User: The target is the dihydrolipoyllysine-residue acetyltransferase component of pyruvate dehydrogenase complex, from Actinomycetota.

Target sequence: MSVEVLFPSLSRTEPDAEGVVVTWFVGEGDFVTQNQLIAEVQVDKLDAEVLAPMAGTLRIVTNEGEVARQSSVVAYIDEARQVNL

Starting antibody Fv, numbered sequentially along each chain: VH: EVQLVQSGAEVKKPGASVKVSCKASGYDFTRYMMHWVRQAPGQGLEWIGGIVAGVDFTKYRQKFQGRVTMTADTSTSTVYMELSSLRSEDTAVYYCARPPPSPDPDYKPPWLDVWGQGTLVTVSS VL: DVQVTQSPSSLSASVGDRVTITCRSSQSLPRIFVGNLLSWYLHKPGKAPQLLIYEASNRASGVPDRFSGSGSGTDFTLTISSLQPEDFATYYCMQSLRLPSTFGQGTKVEIK

Modelled complex:
Amino acid sequence: MSVEVLFPSLSRTEPDAEGVVVTWFVGEGDFVTQNQLIAEVQVDKLDAEVLAPMAGTLRIVTNEGEVARQSSVVAYIDEARQVNL
Amino acid sequence: EVQLVQSGAEVKKPGASVKVSCKASGYDFTRYMMHWVRQAPGQGLEWIGGIVAGVDFTKYRQKFQGRVTMTADTSTSTVYMELSSLRSEDTAVYYCARPPPSPDPDYKPPWLDVWGQGTLVTVSS
Amino acid sequence: DVQVTQSPSSLSASVGDRVTITCRSSQSLPRIFVGNLLSWYLHKPGKAPQLLIYEASNRASGVPDRFSGSGSGTDFTLTISSLQPEDFATYYCMQSLRLPSTFGQGTKVEIK
């Protein structure tokens, strides 16, 4: 089960404004906890923090320095506990 | 065809500044990072920094922080790299380069498939 | 920053030889949804660098099939299966996992 991590919506008047992922503070495959700070993004010179919506394993989609739309998927978090197969 | 065309060779004295241009054609350069890479004589390739013009984002390698400025003019599809307080070790060929465009809105490739022809900057007293 | 280290720094070879160049990253480069974020470039004096391999193993358009890339995680290899006269150049790997992007120090392939 995966949960989407979204680029935050920072401008309600300009929902089409694009931003950029500035920094990932955690890496691909790292375990993250709920509300952990995982990235910094920027839209229109405004900075925002991205917090993990749940615990689990991070799967990064959007690279640092990559343009992304507000509300786009920038990462996924895979379920915190996996049943071993 | 996608092209990156750079300004001509420059000769500078130590302490001066140089501003190299890179004109992009054949794609929407504002949505992708324009990278700058240099090679000094006898040295390898060295990443300097990049600019994403459409969102006014720059990132510089720390050794250049404070001496390099990257800007863009979207009306002319041109990116500029300015390096100040030049030293003899800044003598190098400077390249701009870009990643391939991607139809995937969620992922853009980060490797450099198109390069400018290079600009020789010579710093000598 | 992520560092990448190439080996060897230089080598001498004859036309027809198999050439192998290695690149080691200080951090693991694969991501689940994309390949390994490592690319290989060829560079000759007086010319712009040329992309050879992207995502560790995919040949760029127009690159001859004697060039191949392999590896995953932290260890990567560029192989030239039968060296040609035009292949004498300096080769670089580059990681793109993190900014700043970083190049290996290069491997100069010289005629024996």

Model: All structures and outcomes here are computed predictions, not measurements.

User: What happens with VH D106S and VL R31F?

Model: The pair is predicted to be severely damaging. VL Arg31 lies against target Glu28 and Ile60 and hydrogen-bonds to Asn63 and the Ile60 and Val61 backbones, bonds a phenylalanine ring cannot make. VH Asp106 only grazes the target. This candidate has no reliable modelled placement, so the cause is uncertain.

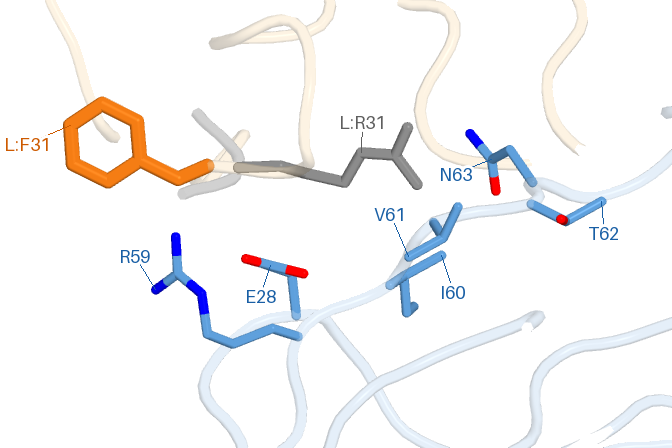
VL R31F near target Glu28, Ile60 and Asn63, with the old side chain gray, the new orange and target residues blue. Throughout, dashed lines are the polar contacts of just the one model drawn; the discussion ignores those that don't recur across predictions.

User: And VL P30Y with VL R98N?

Model: These are predicted to be tolerated, leaving the parent, the best design so far, unchanged. VL Asn98 gives up arginine's bonds to target Trp24 and Glu64, but VH Lys59 gains a salt bridge to Glu64, perhaps compensating. Either residue at VL 30 merely brushes target Glu28.

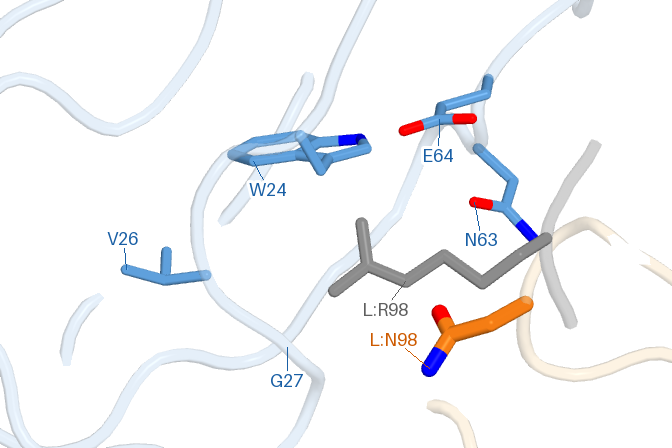
VL R98N near target Trp24 and Glu64.

User: What about VH D106S alone?

Model: It is predicted to be tolerated, and the parent stays. Serine turns glancing contacts into hydrogen bonds with target Thr62 and Val73, without net benefit. This points to VL R31F as the source of the earlier damage.

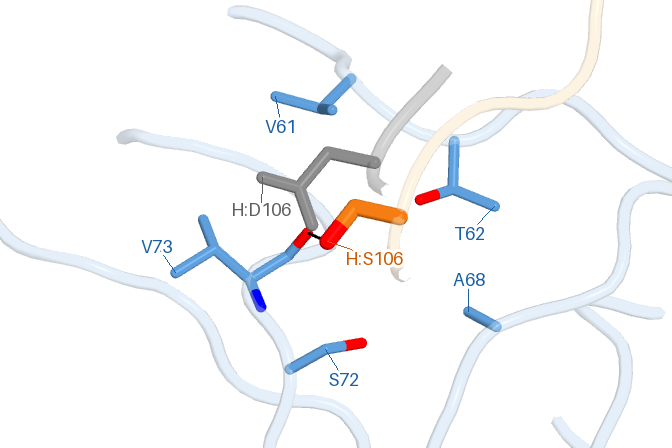
VH D106S beside target Thr62 and Val73.

User: How do VH V52T and VH F57Y fare?

Model: Together they are predicted to be advantageous, and this candidate becomes the parent. Threonine resembles valine in size but adds a hydroxyl, and a faint contact becomes a hydrogen bond to the target's Gly65 backbone. Tyrosine keeps phenylalanine's packing against target Val20, Val22 and Gly65. The new bond plausibly helps, though neither replacement is isolated.

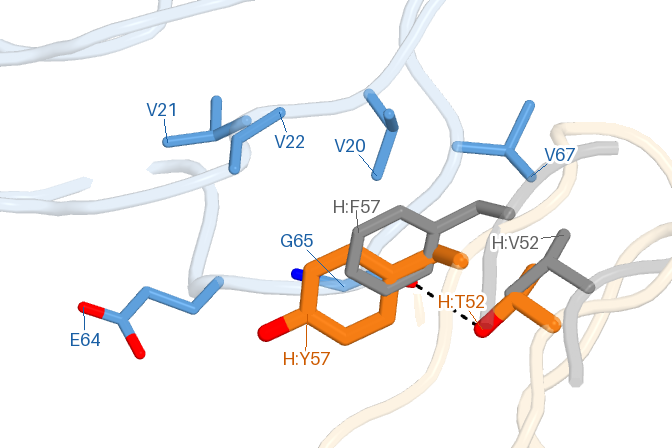
VH V52T and F57Y with target Val20, Val22 and Gly65.

User: What of VH T52Y with VL R98K?

Model: The prediction is strongly damaging, with no dependable binding arrangement. Tyrosine may be too bulky where VH Thr52 meets target Gly65. Lysine keeps the charge of VL Arg98 but might miss its bonds to the target's Trp24 and Val26 backbones.

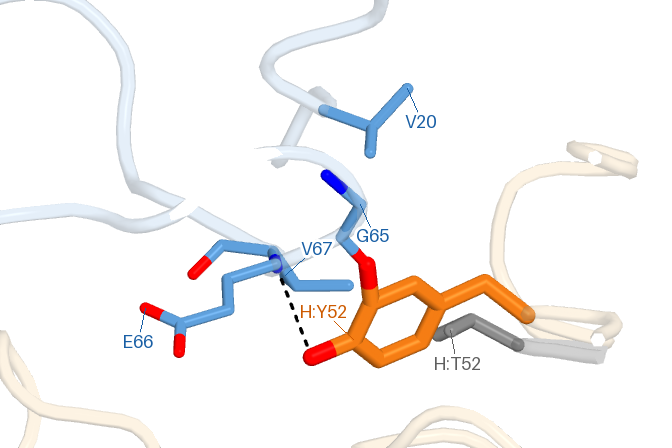
VH T52Y near target Gly65 and Val67.

User: And VH D106G with VL L37Y?

Model: This candidate is predicted to be very damaging. Glycine removes the salt bridge that VH Asp106 makes with target Arg69 in this parent. VL Tyr37, like leucine, hardly reaches the target, while VL Arg31 loses its packing against target Ile60. Loop flexibility or crowding could be responsible.

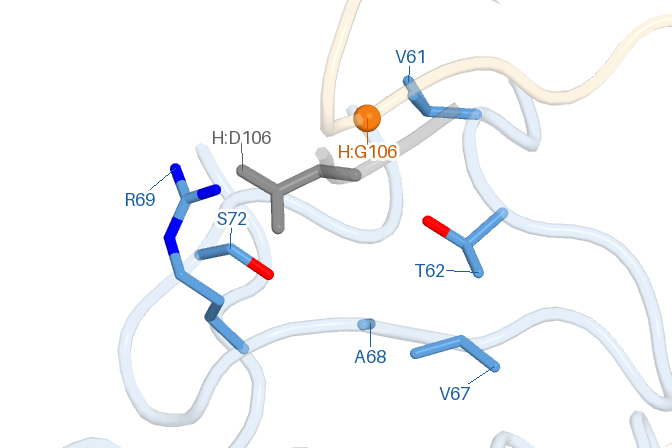
VH D106G near target Thr62 and Arg69.

User: What does VH G54L do?

Model: It is predicted to be advantageous and joins the parent. Glycine has no lasting contact, whereas leucine rests against target Val67, probably extending the hydrophobic patch that neighbouring VH Val55 covers.

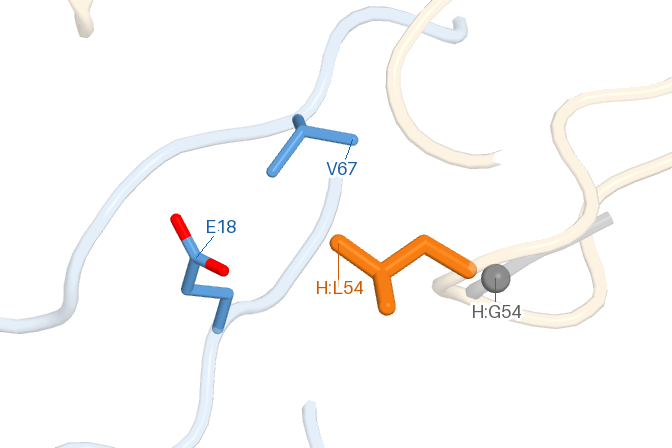
VH G54L with target Glu18 and Val67.

User: How about VH L54I with VL L99Y?

Model: A heavily damaging effect is predicted. Isoleucine, branching nearer the backbone, only skims target Val67, where leucine packs. VL Tyr99 keeps contact with target Glu64 and adds a bond to its backbone, but VL Arg98 loses its bond to target Trp24. Either replacement could be at fault.

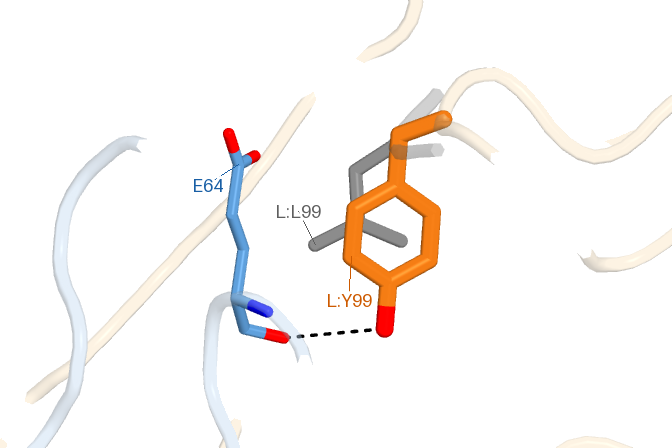
VL L99Y beside target Glu64.

User: And VH L54K with VH D106Q?

Model: The pair is predicted to be tolerated, but is not kept. Lysine still lies against target Val67, presumably through its hydrocarbon stem. Glutamine forfeits the salt bridge to target Arg69, suggesting that bridge is dispensable.

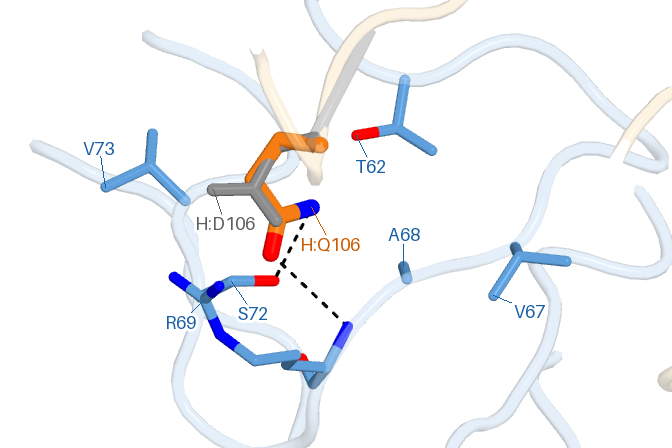
VH D106Q near target Thr62, Arg69 and Ser72.

User: What comes of VL I32H?

Model: This replacement is predicted to be tolerated, so the parent stands. Histidine retains isoleucine's contact with target Arg59 and adds a backbone hydrogen bond to target Glu28, apparently too little to matter here.

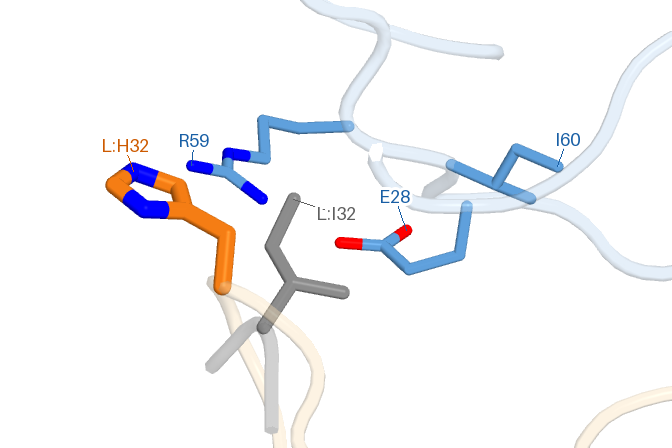
VL I32H with target Glu28 and Arg59.

User: What about VH T52V with VL L99D?

Model: They are predicted to be severely damaging, and no trustworthy placement emerges. Valine lacks the hydroxyl for bonding to target Gly65, while aspartate puts negative charge where leucine meets target Glu64. Since the starting design accommodates VH Val52, repulsion is the likelier explanation.

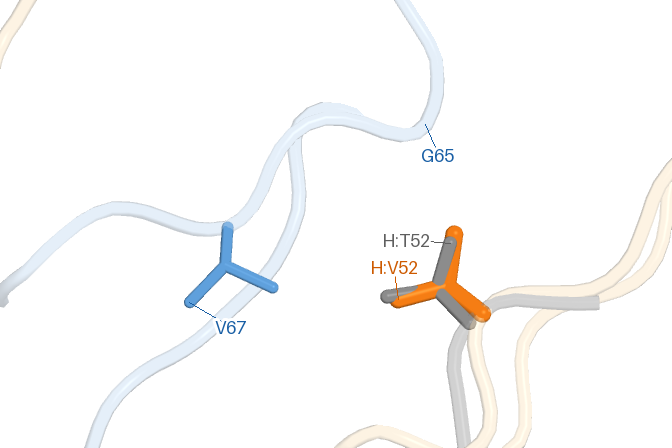
VH T52V beside target Gly65 and Val67.

User: And VH V55L with VL R98E?

Model: These are predicted to be tolerated, without displacing the parent. Leucine covers target Gly19, Val20 and Val67 as valine does, although VH Met33 and Leu54 lose their packing. Glutamate drops arginine's bond to the target's Trp24 backbone, so VL 98 seems to need neither that bond nor positive charge.

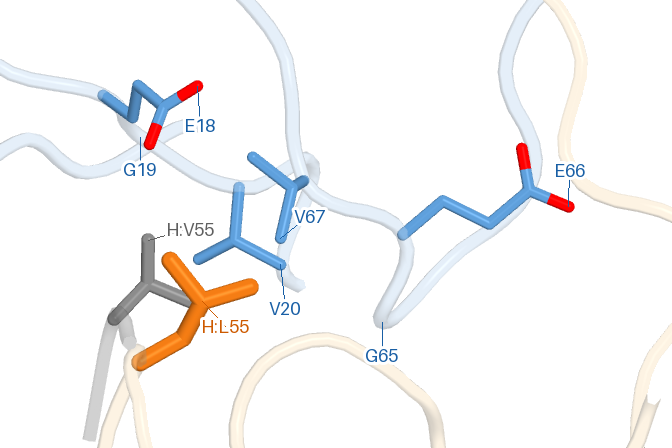
VH V55L against target Gly19, Val20 and Val67.

User: How does VH T52L with VH Y57H fare?

Model: It is predicted to be highly damaging, leaving no convincing modelled complex. Leucine cannot supply threonine's bond to target Gly65, and the smaller, more polar histidine may suit target Val20 and Val22 less well than tyrosine. Their effects cannot be separated.

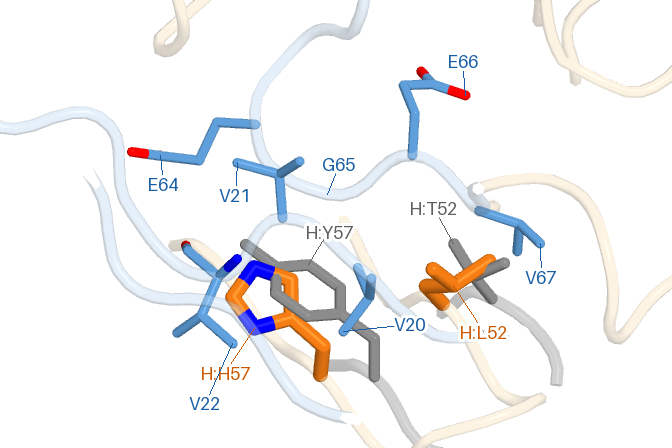
VH T52L and Y57H near target Val20, Val22 and Gly65.

User: What happens with VL P30K and VL I32H?

Model: The combination is predicted to be advantageous, and both enter the parent. VL His32 again touches target Arg59 and bonds to Glu28. VL Lys30, like proline, scarcely meets Glu28, but VL Arg31 gains a salt bridge to it, VL Phe33 packs against target Arg59, and the VH Lys108 backbone bonds to target Asn63. Since histidine alone is neutral, lysine appears to contribute, perhaps by reshaping the loop.

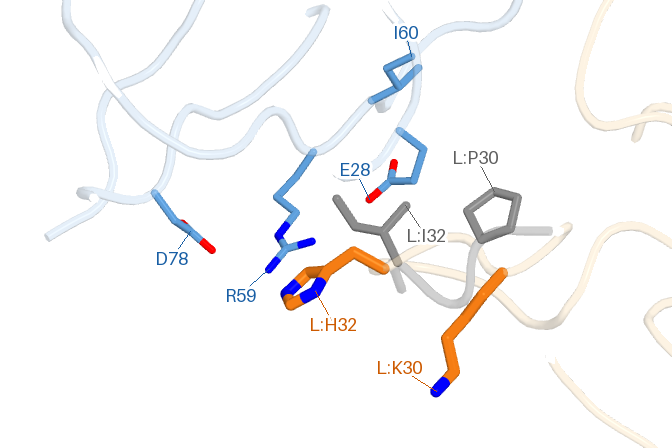
VL P30K and I32H with target Glu28 and Arg59.

User: And VL R31L with VL L99V?

Model: The predicted effect is strongly damaging. VL Leu31 preserves packing against target Glu28 and Ile60 but loses arginine's salt bridge and hydrogen bonds. The shorter VL Val99 largely withdraws from target Glu64. Both losses may count.

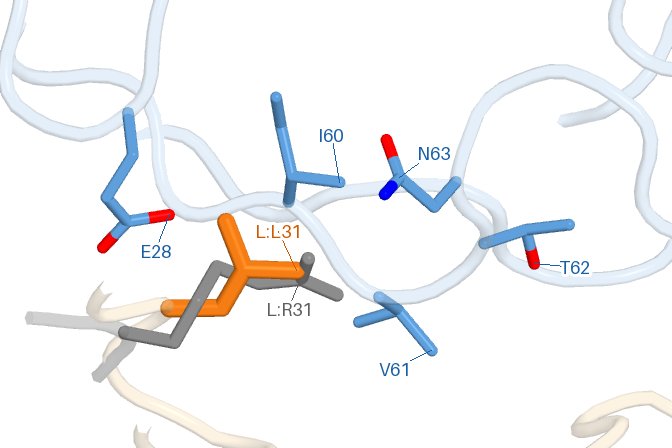
VL R31L near target Glu28, Ile60 and Asn63.

User: What of VH V55K with VL R98I?

Model: This candidate is predicted to be very damaging. Lysine gains bonds to target Glu18 and Asp44 but abandons Val67, and isoleucine loses arginine's links to target Trp24 and Glu64. Other candidates tolerate losing VL Arg98, so a charge on the hydrophobic patch is suspect, though unproven.

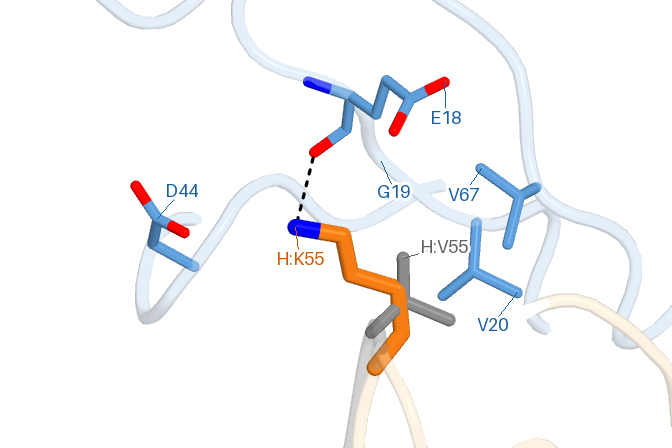
VH V55K with target Glu18, Asp44 and Val67.

User: Which design is best overall?

Model: The one carrying VH V52T, G54L and F57Y with VL P30K and I32H, which is predicted to be far better than the start.

Its sequence: VH: EVQLVQSGAEVKKPGASVKVSCKASGYDFTRYMMHWVRQAPGQGLEWIGGITALVDYTKYRQKFQGRVTMTADTSTSTVYMELSSLRSEDTAVYYCARPPPSPDPDYKPPWLDVWGQGTLVTVSS VL: DVQVTQSPSSLSASVGDRVTITCRSSQSLKRHFVGNLLSWYLHKPGKAPQLLIYEASNRASGVPDRFSGSGSGTDFTLTISSLQPEDFATYYCMQSLRLPSTFGQGTKVEIK

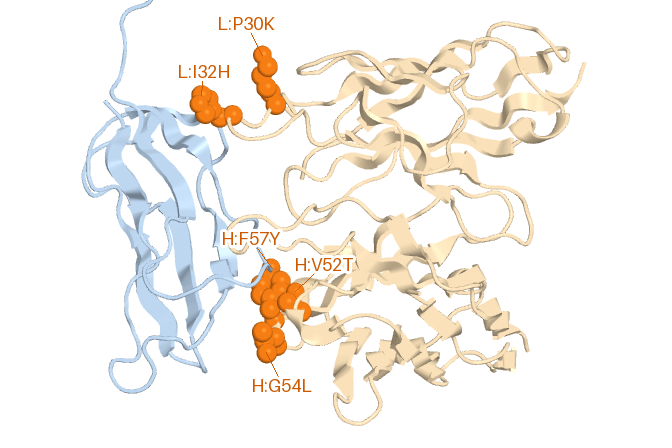
The final complex, with the target pale blue, the binder pale orange and side chains that differ from the start as orange spheres.

User: What does this target want from a binder?

Model: The predictions favor covering the target's hydrophobic Val20, Val22 and Val67 with leucine at VH 54, an aliphatic residue at VH 55 and an aromatic such as tyrosine at VH 57. Beside them, a small hydroxyl-bearing residue at VH 52 suits the target's Gly65 backbone.

On VL, they favor Arg31 for its polar network around target Glu28, Ile60, Val61 and Asn63, flanked by Lys30 and His32. VL Phe33 packs against target Arg59, Val61 and Tyr76, and VL Leu99 against target Glu64. VH 106 and VL 98 accept some polar alternatives.

They argue against hydrophobic replacements for VL Arg31, bulk at VH 52, lysine at VH 55 and replacing VL Leu99, especially with an acid, although these cautions all rest on paired replacements.